The target is an RNA pseudouridylate synthase from Clostridia, or possibly one domain of it.

Target sequence: MIDQISAGKFRINVLYEDNHVLVVEKPANLPVQADSSGDMDLLNILKDYIGNKYQKPGNVYMGLVHRLDRPVGGVMVFARTSKAASRLSQAFATHEQDRHYWAVLQGELSGERTLEDTLLKDGSTGMVRVVSKNTPGGKHAKLTTTPLARRNGLTLTEVELFTGRSHQIRVQHAHAGYPLWGDARYGGGKPGQQIALWAVSLGFVHPTKKEPMEFTCRPPMIGAWRDFSDIIEEKIK

Starting binder: MVDIFKFLDSVTEEEWEIIDNLASEVSIVKEEGLPAAKEVLKRELKNVDKEKMKLVLKELEELGIPILAESPFSIDELFKDVS

Computed backbone of the complex, before any changes:
């Protein structure tokens, strides 16, 4: 961590910054981008941070090249220049980045699984469900989930995405019978619980230096994450 | 087929710097109106292929990377009669 941004109740760790990229740890429950709620958002917080730090006289550009859901935190990269935005967007569109999530599942998953489904988002409710392959509007979704540990009826799992559909990790695990702990929407939790899903690592090629970069962060030690604190501390330095 | 990224790979390092300078300078003068923004374009683009730069900006917009999104002017408005 090279800096920390304070914005209301949120604390945002800055992991790396140069003229082209900004890497941060998104906190839980902060939307990445402004929406109809009017709540503060990460993108505008980062624009203000850069504008103040470098005394920029005009509007500050900040490129959003990938997203995390509001309740999900973890490592994110932002582009500070048009060149960086173009090159990072290409990397995410072609899956030339290396992103790993950790999650805590309800149930004890014994081995690695590949989950491949067709997902349909209900426009009226925002809910996502698994549908038959030929359903109009359905989208292909694929991930692997690799259990790291099982304790007290829970599984700590590492997730690699091959596609990036709305609620994909949540709905595919729930459909397989292993809903995410704390996910009230898909049957893994109760209202008020914090979903146990975190973007723990991000790897990409720096858009101008052309060097591989990798960043990691730990899930917060709350809720079901506490059952796996020793493993988290050992594997994520 | 993603021919957009192949086209964007043709943009030189100097051209990228000009695009970022252009975005910054247009942002500074936006309240002065379109004629001031056009003078910025004339200055920043005087030694480059203006049609290529226009297309780069349009392709970035199509990718969801609207470099000039904070500007009240469209790309077409800014580039009209700038040569």
């Amino acid at each position: 961590m090279i800096d920390q941004i304070s914005a209301g109740k949120f604390r945002i760790n800055v992991l790396y910054e140069d003229n082209h990229v900004l890497v941060v740890e998104k906190p839980a429950n902060l939307p990445v981008q402004a929406d109809s709620s009017g709540d503060m958002d990460l993108l505008n917080i980062l624009k203000d941070y850069i504008g103040n730090k470098y005394q920029k006289p005009g509007n500050v550009y900040m490129g959003l090249v990938h997203r995390l859901d509001r309740p999900v935190g973890g490592v994110m990269v932002f582009a500070r220049t048009s060149k960086a935005a173009s090159r990072l967007s290409q990397a995410f569109a072609t899956h030339e980045q290396d992103r790993h999530y950790w999650a805590v599942l309800q149930g004890e998953l014994s081995g690695e699984r590949t989950l491949e489904d067709t997902l349909l988002k209900d426009g009226s409710t925002g809910m996502v469900r698994v549908v038959s392959k030929n359903t109009p509007g359905g989208k292909h979704a694929k991930l692997t989930t690799t259990p790291l540990a099982r304790r007290n009826g829970l599984t700590l799992t590492e997730v690699e995405l091959f596609t990036g559909r709305s609620h994909q990790i949540r709905v595919q695990h729930a459909h397989a019978g292993y809903p995410l702990w704390g996910d009230a929407r898909y049957g893994g939790g109760k209202p008020g619980q914090q979903i146990a899903l975190w973007a723990v690592s991000l790897g990409f090629v720096h858009p101008t230096k052309k060097e591989p970069m990798e960043f990691t962060c730990r899930p917060p030690m709350i809720g079901a994450w506490r059952d796996f604190s020793d493993i988290i501390e050992e594997k994520i330095k | 087929m993603v021919d957009i990224f192949k086209f964007l790979d043709s943009v030189t390092e100097e051209e990228w710097e000009i695009i970022d300078n252009l975005a910054s300078e247009v942002s500074i003068v936006k309240e002065e109106g379109l004629p001031a923004a056009k003078e910025v374009l004339k200055r920043e683009l005087k030694n480059v292929d203006k049609e290529k730069m226009k297309l780069v900006l349009k392709e970035l917009e199509e990718l969801g990377i609207p470099i000039l999104a904070e500007s009240p002017f469209s790309i077409d408005e800014l580039f009209k009669d700038v040569s």

All structures and effects described here came from predicted complexes assessed at their interface, not from measurement.

## Variant 1: D20N and E70S

The predicted effect of replacing two binder acids, D20N and E70S, was negative. In the starting design, D20 in helix 2 lay against target T81 and S82, hydrogen-bonding to the backbone and side chain of S82. The loop residue E70 formed a salt bridge with target K47 and touched N59. Losing either charge may have mattered, but the variant could not be placed reliably on the target.

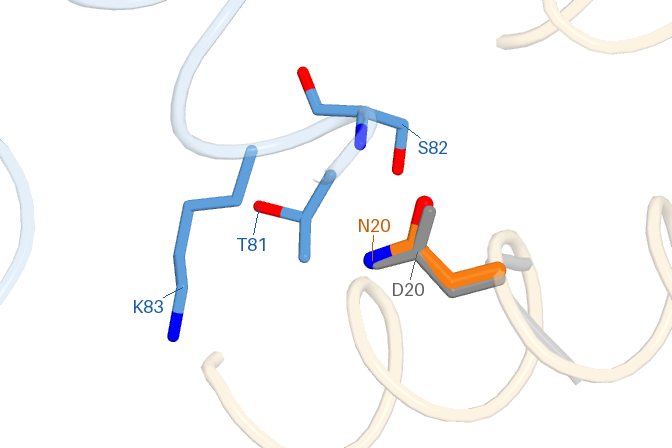
D20N overlaid on the earlier pose near target T81, S82 and K83, with the old side chain gray, the new one orange and target residues blue. Here and below, any dashes link polar atoms that lie close in one sampled model; the description keeps to bonds found in a majority of the models.

## Variant 2: L8Y and W16V

With L8Y and W16V, the modelled interface deteriorated. L8 in helix 1 had only grazed target S86, whereas W16 in helix 2 had covered S82, K83 and S86. The new binding mode was uncertain, though valine could hardly span the surface of an indole ring.

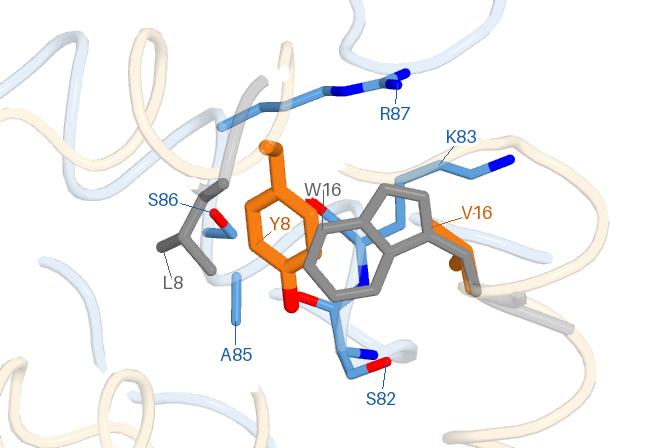
L8Y and W16V overlaid on the earlier pose near target S82, K83 and S86.

## Variant 3: L60Y

The single replacement L60Y was disfavored by the calculation. L60, in the binder's fourth helix, had little contact with target S86, yet tyrosine left the docking unresolved. That faint contact did not explain the result; the ring may have crowded the binder's own fold.

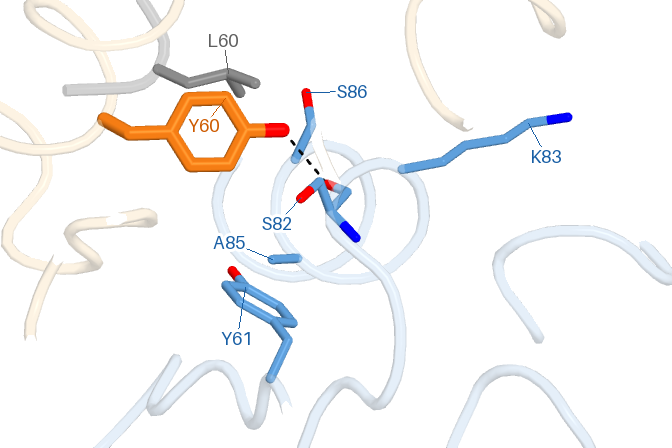
L60Y beside target Y61, S82, A85 and S86.

## Variant 4: W16D and S27Q

W16D with S27Q was predicted to impair binding. The first exchanged the broad ring over target S82, K83 and S86 for a small acid. The second lengthened a helix 2 serine that had hydrogen-bonded to the backbone and side chain of target N59. No dependable complex emerged, and either replacement could have been responsible.

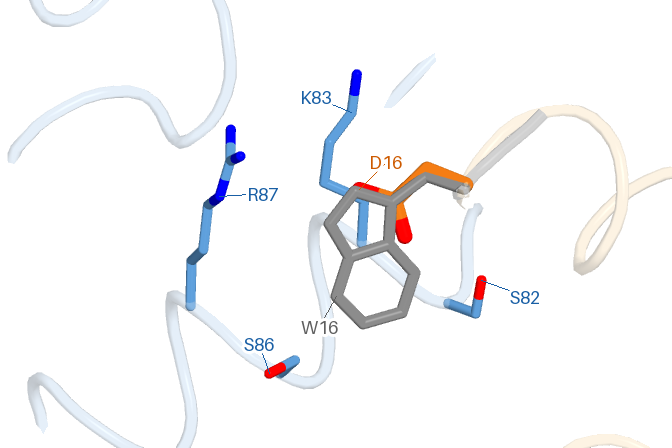
W16D overlaid on the earlier pose near target S82, K83, S86 and R87.

## Variant 5: W16D and I19H

Pairing W16D with I19H had a negative predicted effect. I19 in helix 2 had merely brushed target S82, and the variant's placement was unclear. All three variants lacking W16 had now fared worse, suggesting that its ring mattered, although none isolated it.

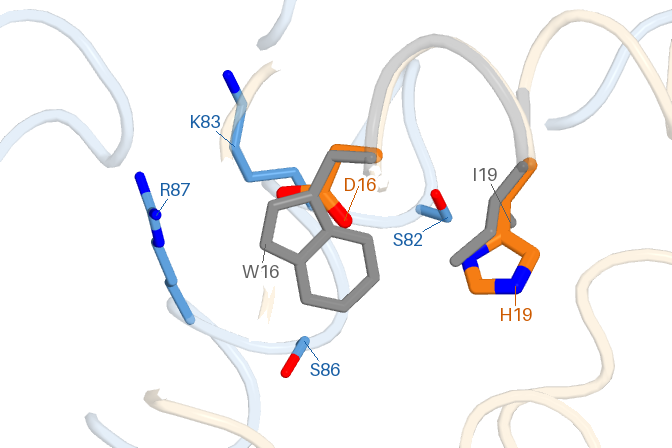
W16D and I19H overlaid on the earlier pose near target S82, K83 and S86.

## Variant 6: F5L

The calculation disfavored F5L. F5 in helix 1 had rested on S89, Q90 and A93 of a target helix, and with leucine the model found no convincing arrangement. Hydrophobicity alone was apparently insufficient where a flat ring had lain.

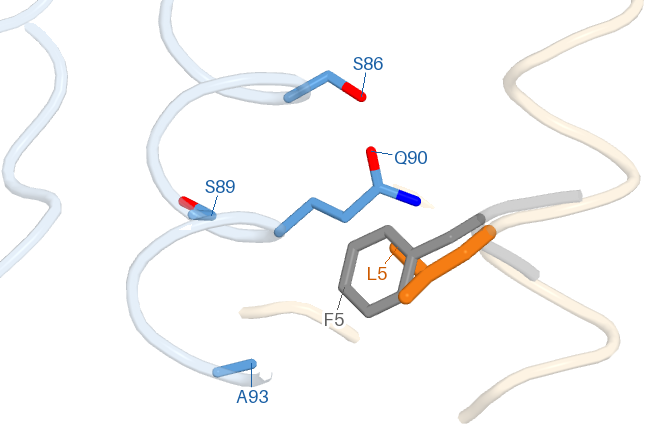
F5L beside target S89, Q90 and A93.

## Variant 7: F5I and E13Y

The modelled interface deteriorated with F5I and E13Y. The ring over target S89, Q90 and A93 was again removed, along with the helix 2 charge that had paired with target K83 and R87. Both losses were plausible causes, but the complex was too uncertain to interpret.

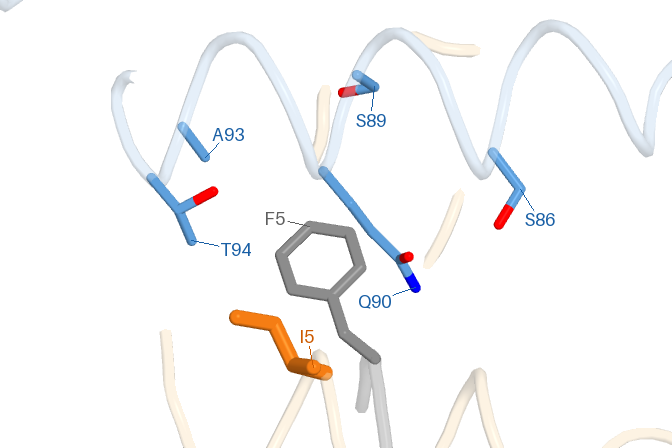
F5I beside target S89, Q90 and A93.

## Variant 8: L60V and E70D

Two shortening replacements, L60V and E70D, were predicted to impair binding. Aspartate retained the charge that had engaged target K47, while valine reduced a residue only marginally in contact with target S86. Without a trustworthy pose, the contacts offered no explanation.

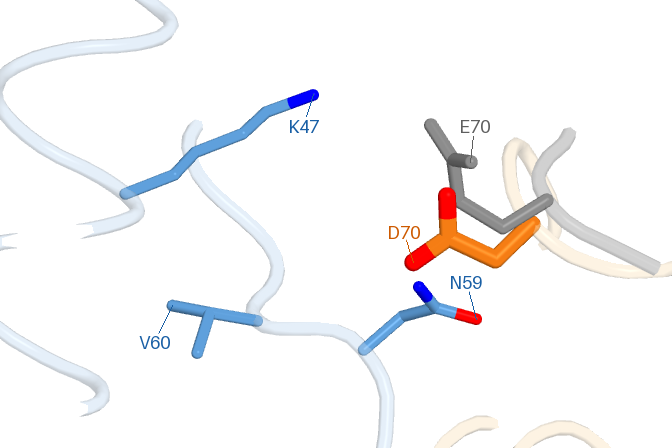
E70D overlaid on the earlier pose near target K47, N59 and V60.

## Variant 9: S27T and E70L

For S27T with E70L, the predicted effect was negative. Both original residues had met target N59. Threonine kept a hydroxyl, but leucine could not form a salt bridge with target K47. This was a possible cause, though the binder's position remained undetermined.

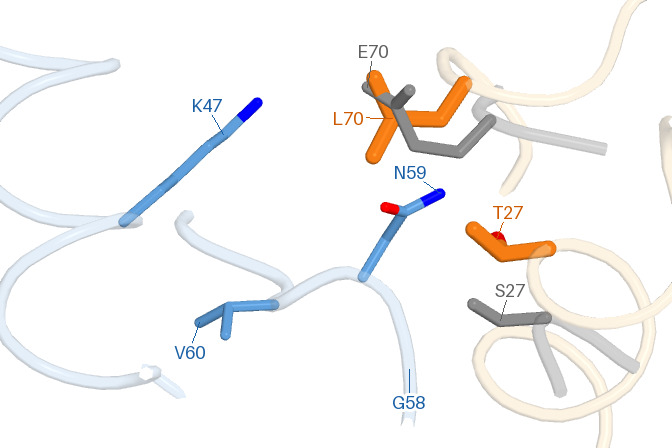
S27T and E70L beside target K47, G58 and N59.

## Variant 10: I65L

I65L was strongly favored by the calculation, and the variant became the current lead. In this binder loop, isoleucine had contacted target A85; leucine reached G63 as well. Branching one carbon farther from the backbone probably let it fit these small residues better. Elsewhere, binder S27 gained contact with target G58 and lost its hydrogen bond to the N59 side chain.

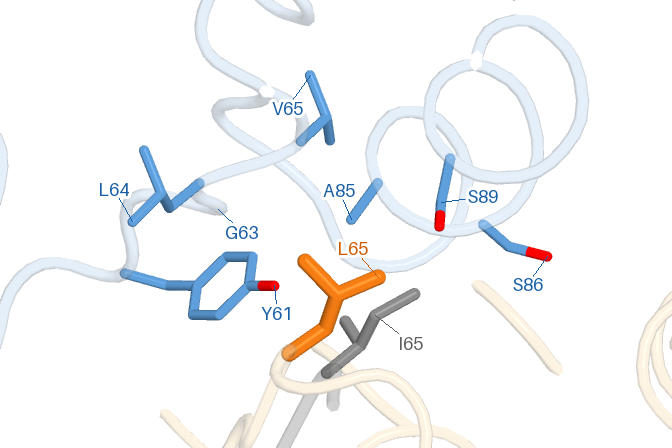
I65L beside target Y61, G63 and A85.

## Variant 11: F5V and I19K

Introducing F5V and I19K into the current lead made the modelled interface deteriorate sharply. Valine removed the ring from target S89, Q90 and A93, and lysine added positive charge near S82, whose neighbor was K83. No reliable pose resulted, as with the earlier aliphatic replacements of binder F5.

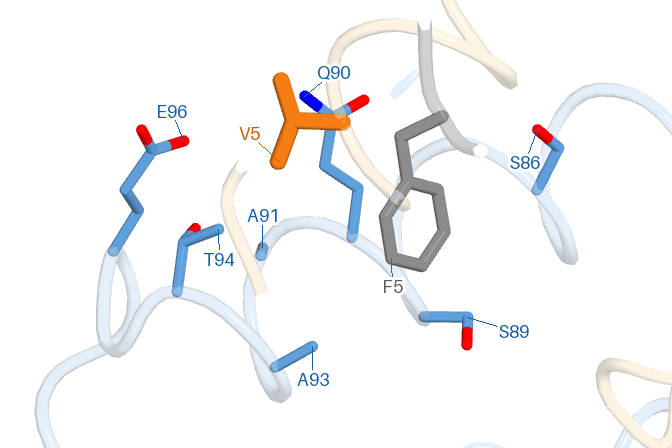
F5V overlaid on the earlier pose near target S89, Q90 and A93.

## Variant 12: I19V and L41V

I19V and L41V together were predicted to improve binding, and both were carried forward. V19 still just skimmed target S82, and position 41 in helix 3 had no persistent target contact before or after. However, binder L65 gained a backbone hydrogen bond to target Y61, so the smaller side chains may have acted indirectly by letting that loop settle.

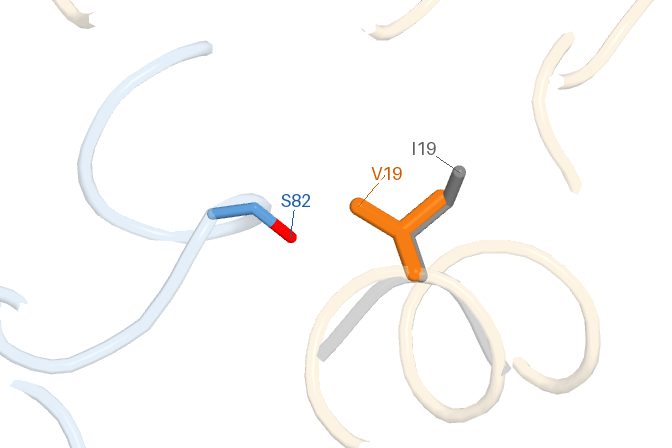
I19V beside target S82.

## Variant 13: F5Y and D9N

The predicted effect of F5Y with D9N was positive, giving a new current lead. Y5 preserved the ring's packing against target S89, Q90 and A93 and added hydrogen bonds to the backbone and side chain of S89. One helical turn along, N9 hydrogen-bonded to target Q90, which D9 had scarcely reached. A hydroxyl and an amide seemed to suit this polar, uncharged surface, though their contributions were not separated.

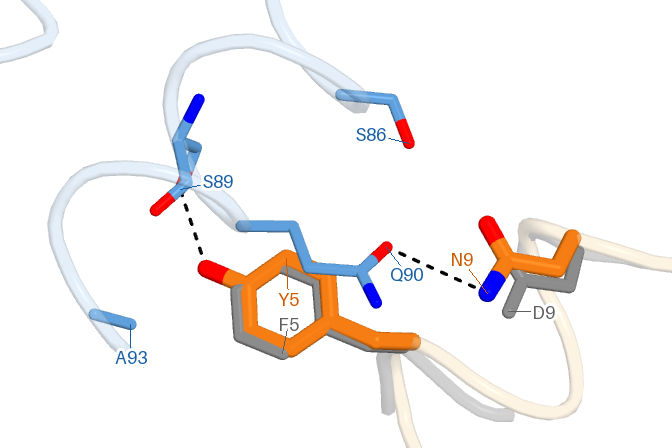
F5Y and D9N beside target S89, Q90 and A93.

## Variant 14: E13D and I67P

The modelled interface improved with E13D and I67P, and both joined the current lead. D13 kept the salt bridges to target K83 and R87 without glutamate's packing against K83. In the loop, P67 stayed against target Y61 but gave up isoleucine's contact with S82. Lost contacts did not explain a gain; proline may have helped by stiffening the loop.

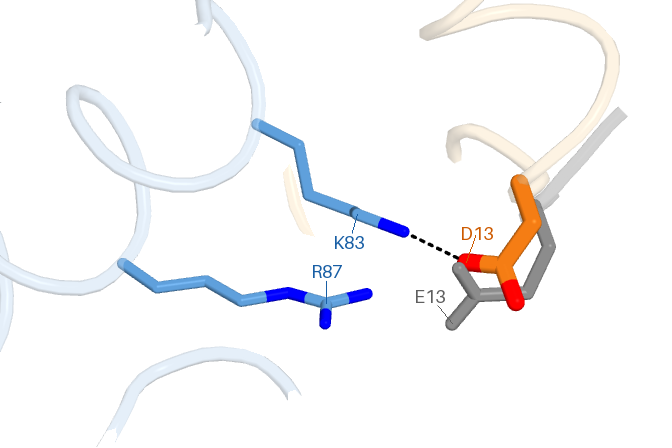
E13D beside target K83 and R87.

## Variant 15: L8T and N9H

L8T with N9H was predicted to impair binding severely. Locally, T8 gained a hydrogen bond to target S86, and H9 both hydrogen-bonded to and lay against Q90. Farther away, binder D13 lost its salt bridge to target R87, and binder P67 left target Y61. The changes in helix 1 may have shifted the binder at the expense of established contacts.

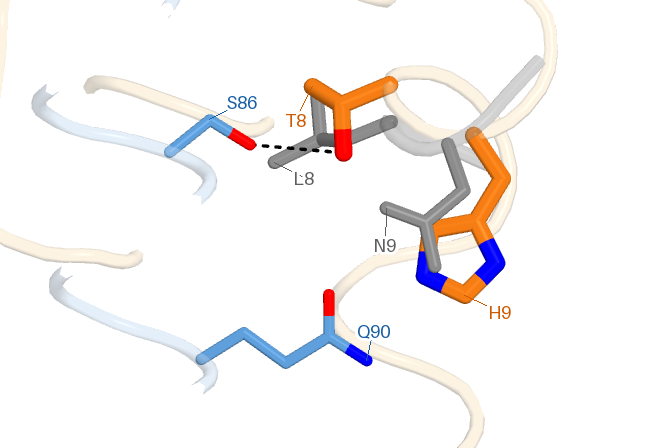
L8T and N9H beside target S86 and Q90.

## Variant 16: D13E and E70D

D13E with E70D left the modelled interface essentially unchanged, and the current lead was retained. E13 still paired with target K83 and R87. D70 kept the salt bridge to target K47 and the packing against N59, although its hydrogen bond to N59 now involved the backbone. Binder P67 lost contact with target Y61. Charge appeared more important than length at these positions, unless opposing effects cancelled.

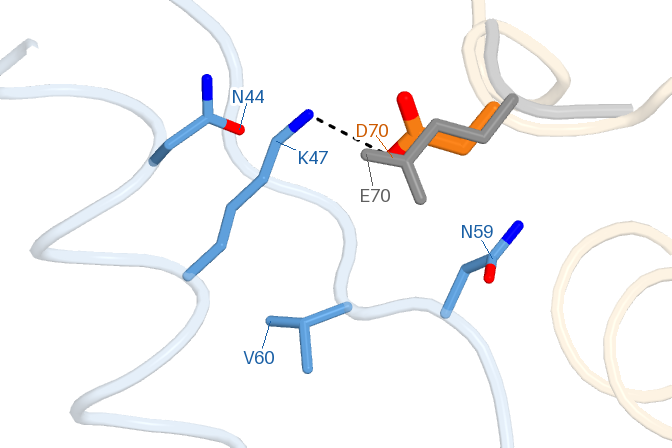
E70D beside target N44, K47 and N59.

## Variant 17: A23G and S24Y

The calculation disfavored A23G with S24Y. Neither helix 2 position had made lasting target contact, and Y24 now reached target P57. Binder P66 gained packing and a backbone hydrogen bond with target Y61, while binder L65 lost its own bond to Y61 and its contact with G63. This loop rearrangement, or glycine's tendency to weaken helices, may have outweighed the additions.

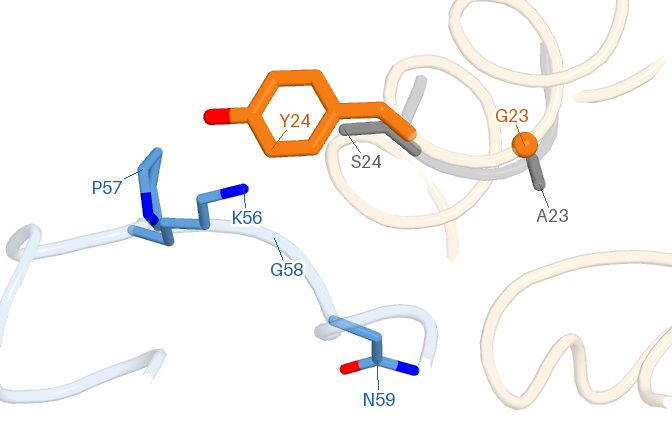
A23G and S24Y beside target K56, P57, G58 and N59.

## Variant 18: D20E and L65Y

D20E with L65Y had a strongly negative predicted effect. E20 retained both hydrogen bonds to target S82 but packed only against T81. Binder Y65 contacted target V65, A85 and S89, abandoning G63 and the backbone bond to Y61. Binder Y5 lost its contact with target A93 and its bond to the S89 backbone, and binder P67 left Y61. The bulky ring may have displaced its neighbors, although D20E could have contributed.

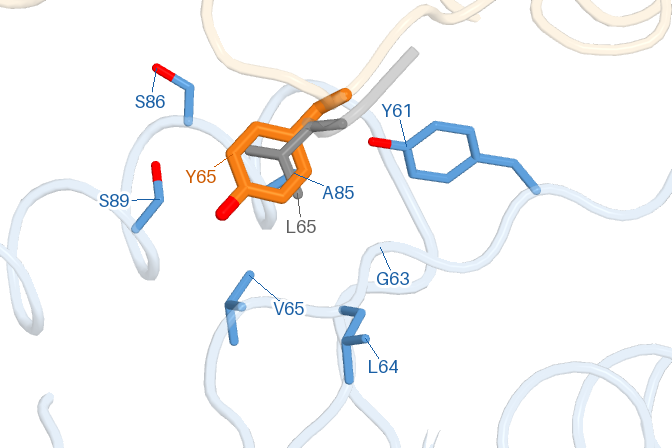
L65Y beside target Y61, G63, V65, A85 and S89.

## The resulting design

The best design was variant 14, combining F5Y, D9N, E13D, I19V, L41V, I65L and I67P. The calculation favored it far above the starting binder and modelled its interface with confidence.

Final binder: MVDIYKFLNSVTDEEWEIVDNLASEVSIVKEEGLPAAKEVVKRELKNVDKEKMKLVLKELEELGLPPLAESPFSIDELFKDVS

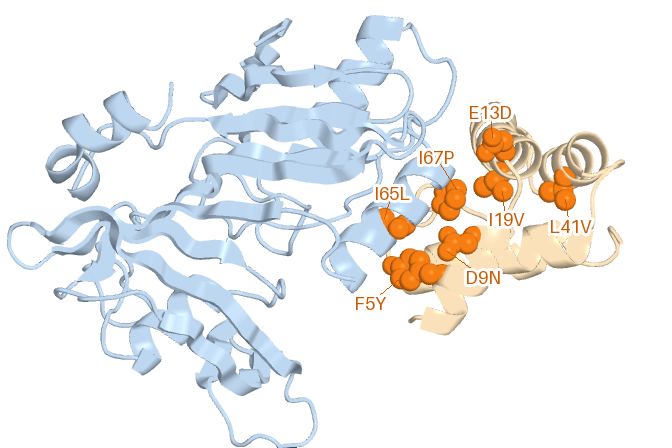
The final complex, with the target pale blue, the binder pale orange and side chains differing from the start as orange spheres.

Along the target surface from T81 to A93, the predictions favored an aromatic ring at binder position 5, with tyrosine also bonding to S89, an amide at 9 for Q90, and an acid at 13 for K83 and R87. W16 and D20 remained around target S82, though neither was tested alone.

Around target P57 to G63, the favored design used binder S27, I28 and K30, proline at 67 against Y61, and an acid at 70 that also reached K47. The clearest single gain was leucine at binder position 65, fitted against target G63 and A85.

The predictions argued against aliphatic residues at binder position 5 and tyrosine at 60. Less directly, they disfavored shrinking W16, neutralizing the interface acids, placing a bulky ring at 65, and adding local contacts at the cost of those already holding the binder in place.